Nanobody variants against the UPF0250 protein PG1C_00135

The target is the bacterial UPF0250 protein PG1C_00135: MDKPTLIDFPCDFPLKIMGAHADDFAQTIASVVIKHAPEFDAATMTMRPSRAGNYLALTCTVRATSQTQLDALYLELGAHPMVKVVL

The starting nanobody, numbered sequentially along its chain, is: EVQLVESGGGLVQAGGSLRLSCAASGFTVSSYAMYWYRQAPGKQRVVVASIYPNGFIGYSNSVKGRFTISRDNAKNTVYLQMNSLKPEDTAVYYCARFSWEDQEFSEHWGQGTQVTVSS

Backbone model:
């Protein structure tokens, strides 16, 4: 019997992507998100610098349609050289 | 005073299994995204597996199907079950917690536990 997941697809799935401060961070990460979720509206993405200014936090809410899609998105984001961590 | 303590590493032959533990204190593991990373000699520390408060679990492609992350909330502990081990899995394995609170990024790492897979 398969272990149930807590995620019912499709859903609006919030991602927080953290990286070191860089001028093109938001644009670069938005391109990765759109590649995996083509309907993502980059105008809805928010960006917040850390209090000390060393990190940027992006919040992207994507319409997630499957576990396979989320796995691929997390894999590409987590391997990206600009990304410290995906939360 | 967040602390993460890994254990369960060791020497194992290819094809074997190990179970790593990450005992956490100072916070509740079910409330945070918890990660396993590994670092092979001379390489960058890379993500292996993650478990999120909402139940989402992620794996790197190199371990998917062989490794299983889980948590025991009563023991405040995160596990990594590693099956079908390969020499390429040889690394120091780290448990990590990351958070964003009050515009502060924080990261907490354990000391690491060595896994060595012999051919």
């Amino acid at each position: 019997m398969d272990k149930p997941t807590l995620i019912d697809f499709p859903c609006d799935f919030p991602l927080k992507i953290m990286g070191a401060h860089a001028d093109d961070f938001a644009q670069t990460i938005a391109s990765v998100v759109i590649k995996h979720a083509p309907e993502f509206d980059a105008a809805t993405m928010t960006m917040r610098p850390s209090r000390a200014g060393n990190y940027l936090a992006l919040t992207c809410t994507v319409r997630a349609t499957s576990q396979t899609q989320l796995d691929a998105l997390y894999l590409e984001l987590g391997a990206h050289p600009m990304v410290k961590v995906v939360l | 005073e967040v602390q993460l303590v890994e254990s369960g590493g060791g020497l194992v032959q290819a094809g074997g299994s190990l179970r790593l533990s990450c005992a956490a204190s100072g916070f509740t593991v079910s409330s945070y995204a918890m990660y396993w990373y590994r670092q092979a000699p001379g390489k960058q520390r890379v993500v292996v597996a993650s478990i999120y408060p909402n139940g989402f679990i992620g794996y790197s492609n190199s371990v998917k199907g062989r490794f299983t992350i889980s948590r025991d909330n009563a023991k405040n502990t995160v596990y990594l079950q590693m099956n079908s081990l390969k020499p390429e899995d040889t690394a120091v394995y780290y448990c990590a917690r990351f958070s964003w609170e009050d515009q502060e990024f924080s990261e907490h790492w354990g000391q690491g536990t060595q896994v060595t897979v012999s051919s």

Every structure and binding outcome here is a computed prediction, and none comes from measurement.

Problem: The starting design is our first reference. In its CDR3, Phe105 rests against the target's Met18, Tyr55, Lys84 and Val85. What does a larger ring, Phe105Trp, do here?

Solution: It is predicted to impair binding. The variant cannot be placed reliably on the target, so its contacts are unknown. Tryptophan may be too bulky for this site.

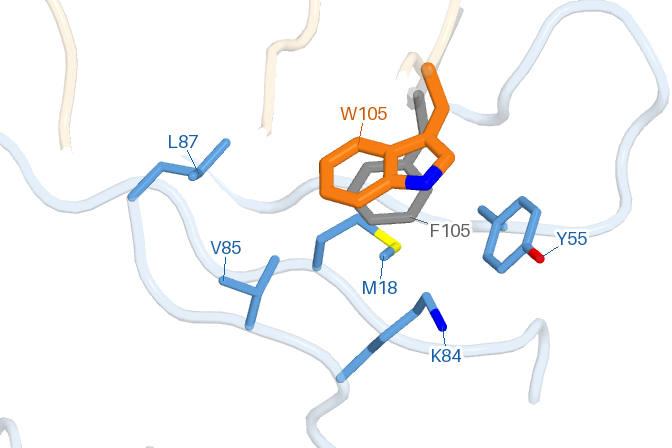
Phe105Trp beside target Met18, Tyr55, Lys84, Val85 and Leu87, with the old side chain gray, the new one orange and target residues blue. These views use one predicted model apiece and draw its polar contacts as dashes; the discussion ignores those that don't recur across predictions.

Problem: Gln103 in CDR3 hydrogen-bonds to the backbone of target Pro49, while its own backbone pairs with that of target Arg51. How does Gln103Gly fare?

Solution: This variant is inferior by the score, and its position on the target is uncertain. Glycine removes the side chain and frees the backbone, which may loosen the loop.

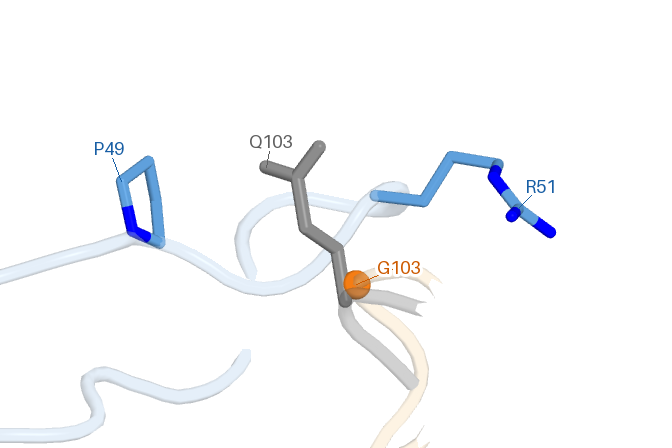
Gln103Gly with target Pro49 and Arg51.

Problem: Tyr35 in CDR1 touches target Val85 and hydrogen-bonds to the backbone of target Val86. What follows from Tyr35Met?

Solution: The predicted effect is positive, and this variant becomes the reference. Met35 keeps the Val85 contact but gives up the hydrogen bond. The contacts alone do not explain the gain, though a flexible nonpolar chain may fit more easily against this strand.

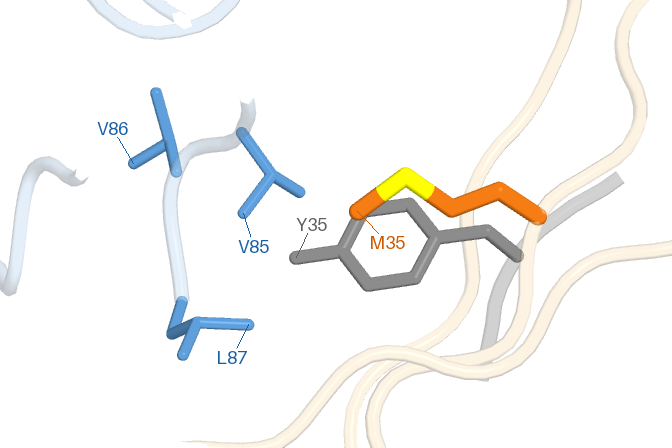
Tyr35Met with target Val85, Val86 and Leu87.

Problem: Phe56 in CDR2 lies against Leu70 and Tyr74 on a target helix. What happens when Phe56Tyr adds a hydroxyl?

Solution: The variant is a better predicted binder and is carried forward. Tyr56 keeps both contacts, reaches target Ile7 and Phe13, and hydrogen-bonds to target Asp71. Elsewhere, binder Asn54 meets Phe13, and binder Asn61 leaves target Leu75. Tyrosine probably suits a hydrophobic patch with an acidic group at its edge.

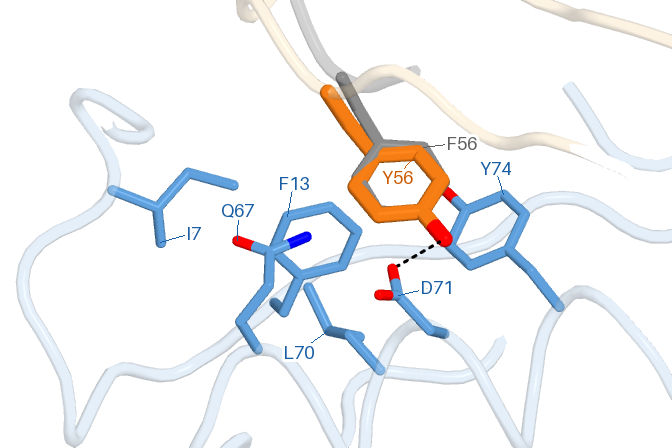
Phe56Tyr with target Ile7, Phe13, Leu70, Asp71 and Tyr74.

Problem: Ala33 in CDR1 only grazes target Leu87. Does the extra bulk of Ala33Val make a difference?

Solution: The predicted effect is neutral, so the reference keeps alanine. Val33 does settle against Leu87, but this added nonpolar contact seems to be worth little.

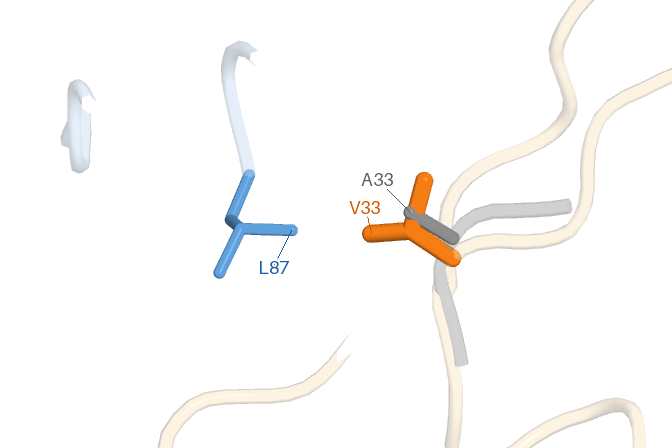
Ala33Val with target Leu87.

Problem: Return to binder Gln103, bonded to the backbones of target Pro49 and Arg51. What should we expect from a negative charge, Gln103Asp?

Solution: The variant is about level by the score and is not kept. Asp103 retains the backbone pairing with Arg51 and trades the Pro49 bond for a salt bridge to target Arg48, while binder Trp100 gains contact with Arg48 and Pro49. The gains and the loss may cancel.

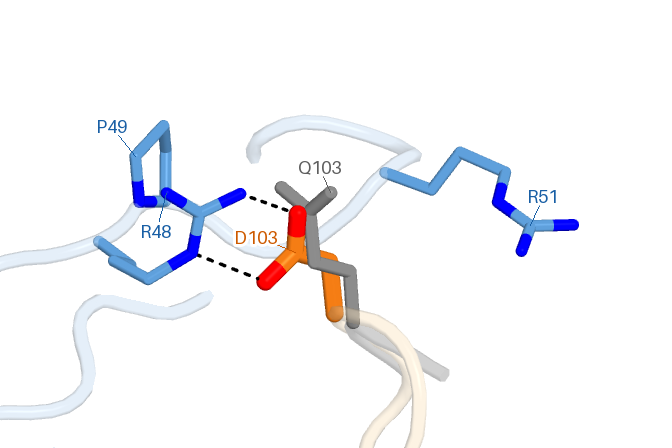
Gln103Asp with target Arg48, Pro49 and Arg51.

Problem: Gln103Glu puts that charge on a side chain shaped like the glutamine that bonds to target Pro49 and Arg51. How does it compare with the reference?

Solution: Predicted binding is essentially unchanged, and glutamine stays. Glu103 holds only the backbone pairing with Arg51. Since both acids are tolerated and glycine is not, a steady backbone probably matters more here than any particular side-chain bond.

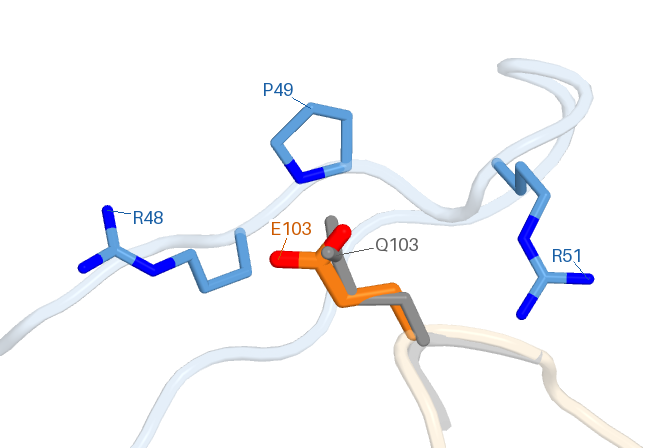
Gln103Glu with target Arg48, Pro49 and Arg51.

Problem: Binder Phe105 sits among target Met18, Tyr55, Lys84 and Val85. With that lysine nearby, what does Phe105Asp do?

Solution: The variant is a far poorer predicted binder, with no dependable bound arrangement to inspect. A short, charged side chain probably cannot cover this largely nonpolar surface, and stripping water from a carboxylate is costly.

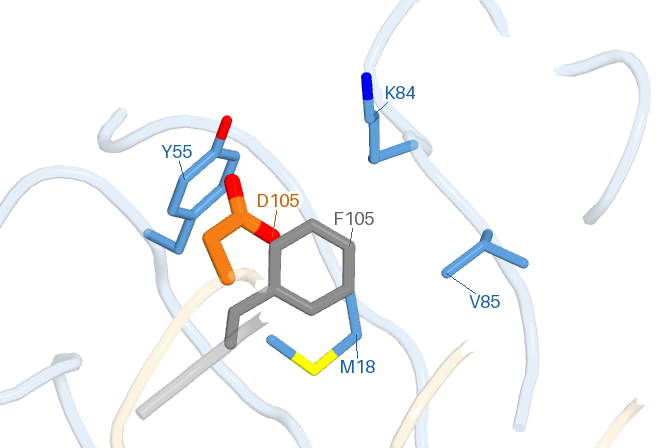
Phe105Asp, overlaid on the reference's pose, with target Met18, Tyr55, Lys84 and Val85.

Problem: Binder Tyr56 contacts target Ile7, Phe13, Leu70 and Tyr74 and hydrogen-bonds to Asp71. What comes of facing that acid with a positive charge, Tyr56Arg?

Solution: The predicted effect is negative. Arg56 forms a salt bridge with Asp71 and still touches Phe13 and Tyr74, but it loses Ile7 and Leu70, and binder Asn54 parts from Phe13. The charge pair apparently does not repay the lost packing.

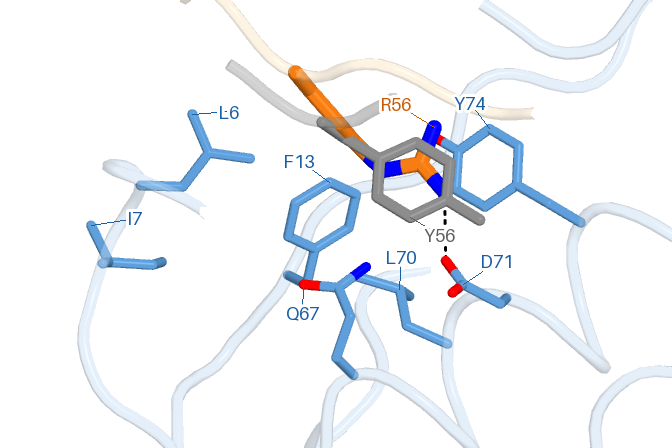
Tyr56Arg with target Ile7, Phe13, Leu70, Asp71 and Tyr74.

Problem: Tyr59 in CDR2 makes only glancing contact with target Leu75. How does the broader ring of Tyr59Trp fare?

Solution: It is inferior by the score. Trp59 remains at the fringe of Leu75, although binder Asn61 regains contact with that leucine. These contacts do not account for the decline.

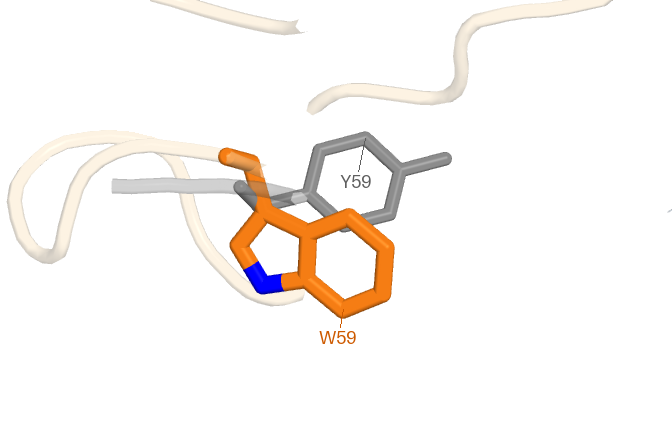
Tyr59Trp, with no target residue near enough to be drawn.

Problem: Trp100 in CDR3 covers target Lys16, Met18, Ser50 and Ala57. What happens with a smaller ring, Trp100Phe?

Solution: The variant is a comparable predicted binder, and the reference stands. Phe100 touches the same residues, and binder Gln103 now also leans on target Arg51. A phenyl ring seems sufficient for this part of the sheet.

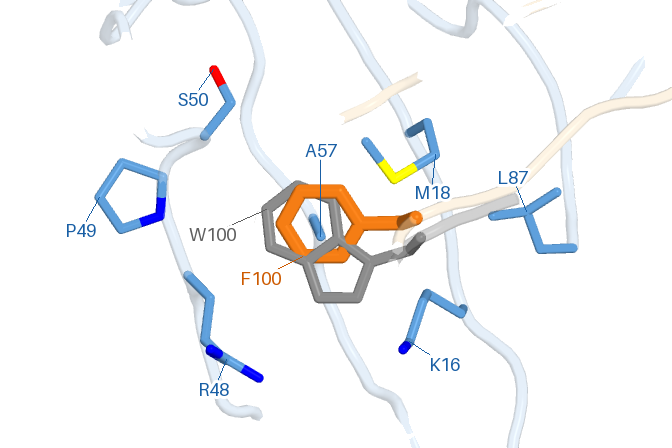
Trp100Phe with target Lys16, Met18, Ser50 and Ala57.

Problem: Its CDR3 neighbour Ser99 just brushes target Leu87. What is the effect of Ser99Gly?

Solution: The replacement is predicted to impair binding. Gly99 has the same faint contact, so the interface offers no clear cause. Added flexibility in the loop is one possibility.

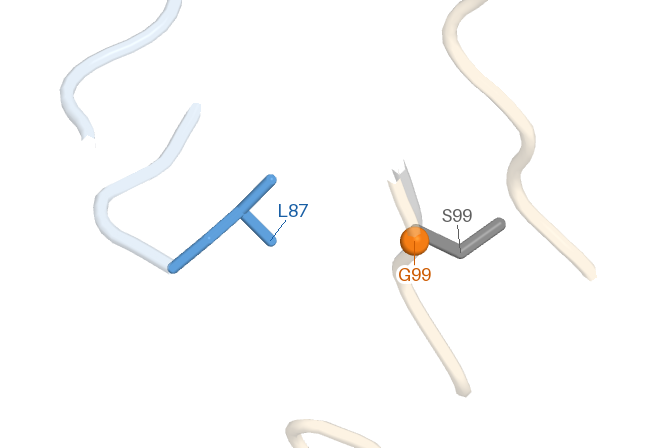
Ser99Gly with target Leu87.

Problem: Gly58 in CDR2 has no consistent contact with the target. What happens when Gly58Leu gives it a side chain?

Solution: This is predicted to improve binding, and the variant becomes the reference. Leu58 lies against target Asp71, Tyr74 and Leu75. Packing is lost between binder Tyr52 and target Val86, and between binder Asn54 and target Phe13, but covering more of the helix probably outweighs both losses.

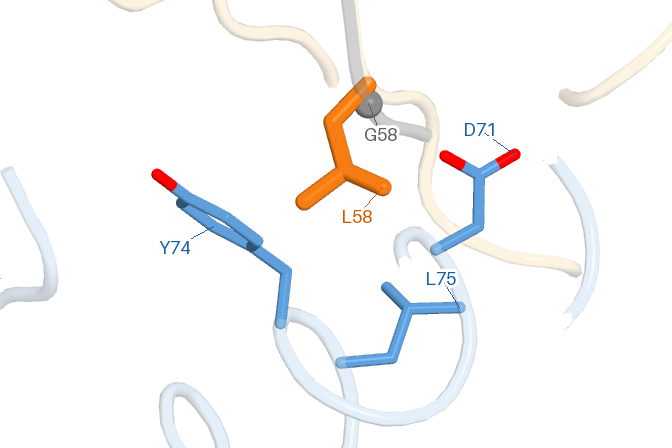
Gly58Leu with target Asp71, Tyr74 and Leu75.

Problem: With binder Leu58 now against target Asp71, Tyr74 and Leu75, what does an aromatic replacement, Leu58Tyr, bring?

Solution: It gives a poorer predicted binder. Tyr58 keeps Tyr74 and Leu75 but no longer meets Asp71. The long, flat side chain may match the helix surface less closely than branched leucine does.

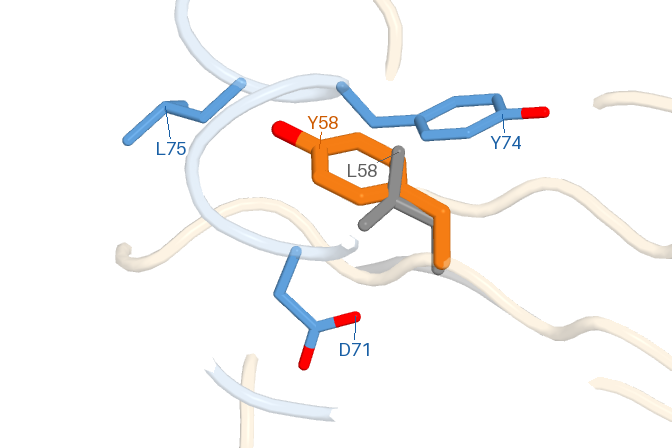
Leu58Tyr with target Asp71, Tyr74 and Leu75.

Problem: Tyr52 in CDR2 touches target Tyr74 and Leu87 and hydrogen-bonds to the backbone of target Val86. How does a smaller polar group, Tyr52Asn, perform?

Solution: The predicted effect is negative. Asn52 scarcely reaches Tyr74 and Leu87, and the hydrogen bond is gone. New contacts appear, from binder Ile57 to target Pro4 and from binder Trp100 to target Pro49 and Tyr55, but do not compensate. Tyrosine's length is probably needed to span helix and strand.

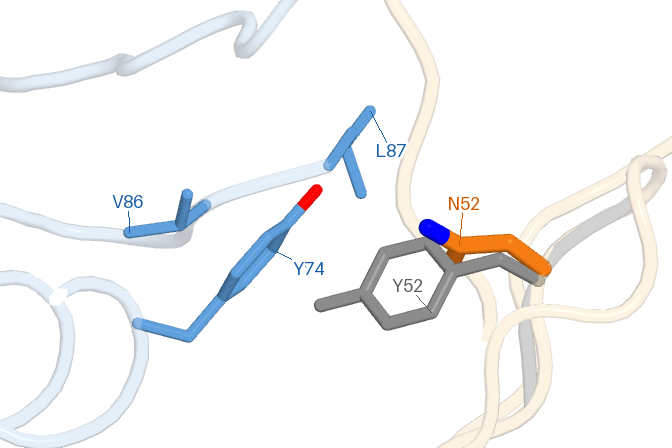
Tyr52Asn with target Tyr74, Val86 and Leu87.

Problem: Binder Trp100 still lies over target Lys16, Met18, Ser50 and Ala57. What does Trp100Ser do to predicted binding?

Solution: The variant is inferior by the score. Ser100 makes a hydrogen bond from its backbone to Lys16, but of the old packing only Met18 remains. Given that phenylalanine is tolerated, broad coverage of this surface seems to be what counts.

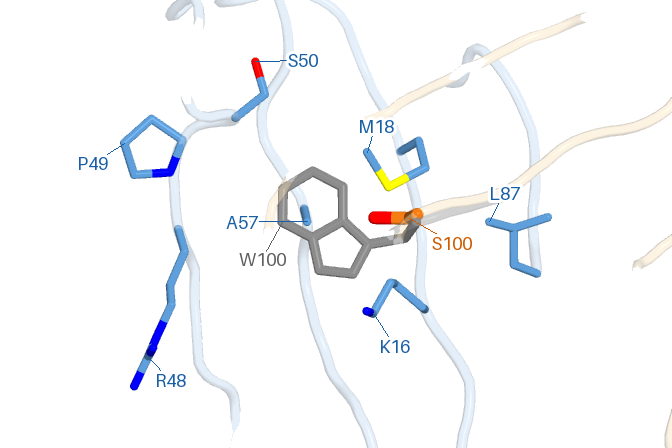
Trp100Ser with target Lys16, Met18, Ser50 and Ala57.

Problem: Consider again binder Phe105, against target Met18, Tyr55, Lys84 and Val85. What if Phe105Met exchanges the ring for a flexible chain?

Solution: The predicted effect is neutral, and phenylalanine is retained. Met105 keeps all those contacts except Val85, and binder Asp102 gains a salt bridge to target Arg51. A nonpolar side chain of similar size apparently serves without being aromatic.

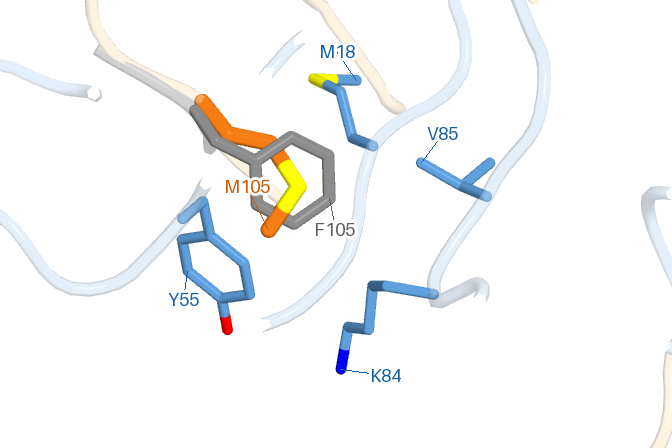
Phe105Met with target Met18, Tyr55, Lys84 and Val85.

Problem: How does Phe105Ser fare, placing a small hydroxyl-bearing side chain where the binder's ring meets those same target residues?

Solution: It is predicted to impair binding. Ser105 touches only Met18, although binder Tyr56 adds a hydrogen bond to the backbone of target Asp71. Taken together, the variants at position 105 suggest a need for nonpolar bulk near the size of phenylalanine.

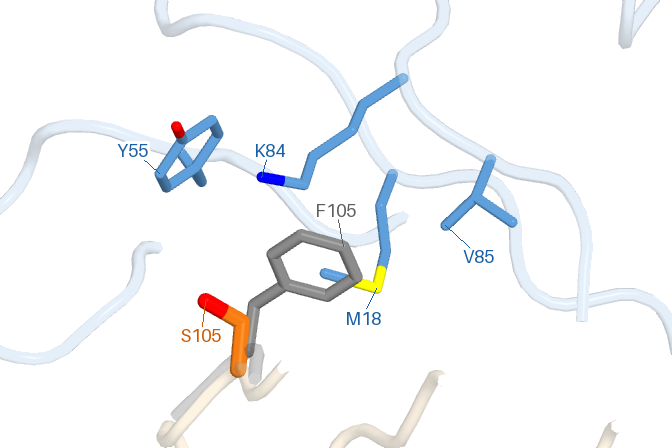
Phe105Ser with target Met18, Tyr55, Lys84 and Val85.

Problem: Gly55 in CDR2 lightly touches Leu6 in a target loop. Does Gly55Ser shift the prediction?

Solution: The variant is about equal by the score, so glycine stays. Ser55 finds no lasting partner, and binder Tyr56 loses contact with target Ile7. This position seems peripheral to the interface.

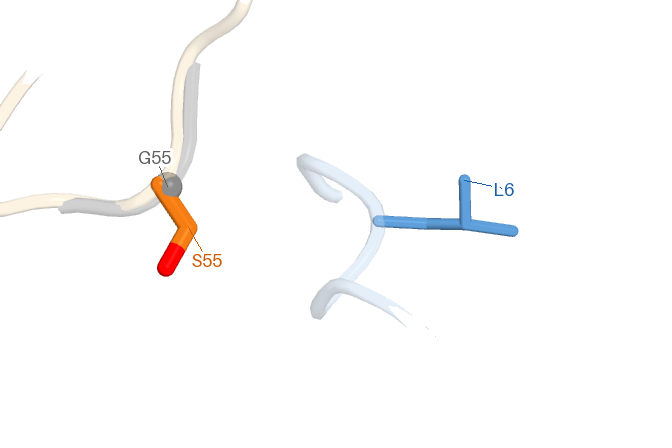
Gly55Ser with target Leu6.

The best design overall carries Tyr35Met, Phe56Tyr and Gly58Leu. It is far superior to the start by the score, and its interface is predicted with confidence.

Its sequence is: EVQLVESGGGLVQAGGSLRLSCAASGFTVSSYAMMWYRQAPGKQRVVVASIYPNGYILYSNSVKGRFTISRDNAKNTVYLQMNSLKPEDTAVYYCARFSWEDQEFSEHWGQGTQVTVSS

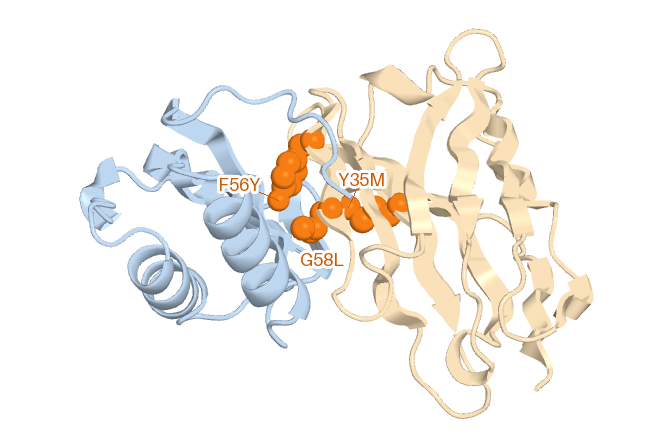
The final complex, with the target pale blue, the binder pale orange and the side chains that differ from the start as orange spheres.

What, then, does this target want from a binder? Along the target helix bearing Leu70, Asp71, Tyr74 and Leu75, the predictions favor close hydrophobic packing from CDR2, supported by well-placed hydroxyls. Binder Tyr56 bonds to Asp71, Leu58 covers the helix, and Tyr52 reaches from it to the backbone of target Val86. On the target's strands, they favor methionine at binder position 35, an aromatic ring at 100, and phenylalanine or methionine at 105. At binder position 103, glutamine or either acid preserves the backbone pairing with target Arg51. The final model also places binder Phe98 on target Val85, with salt bridges from binder Lys64 and Glu107 to target Asp71 and Lys84 respectively, though no variant tests these.

The predictions argue against glycine at binder positions 99 and 103, small polar residues at 52, 100 and 105, and above all aspartate at 105. They also disfavor arginine at 56, tyrosine in place of Leu58, and tryptophan at 59 or 105. In these models, a side chain that fits the target's nonpolar surface appears to count for more than extra bulk or an added salt bridge.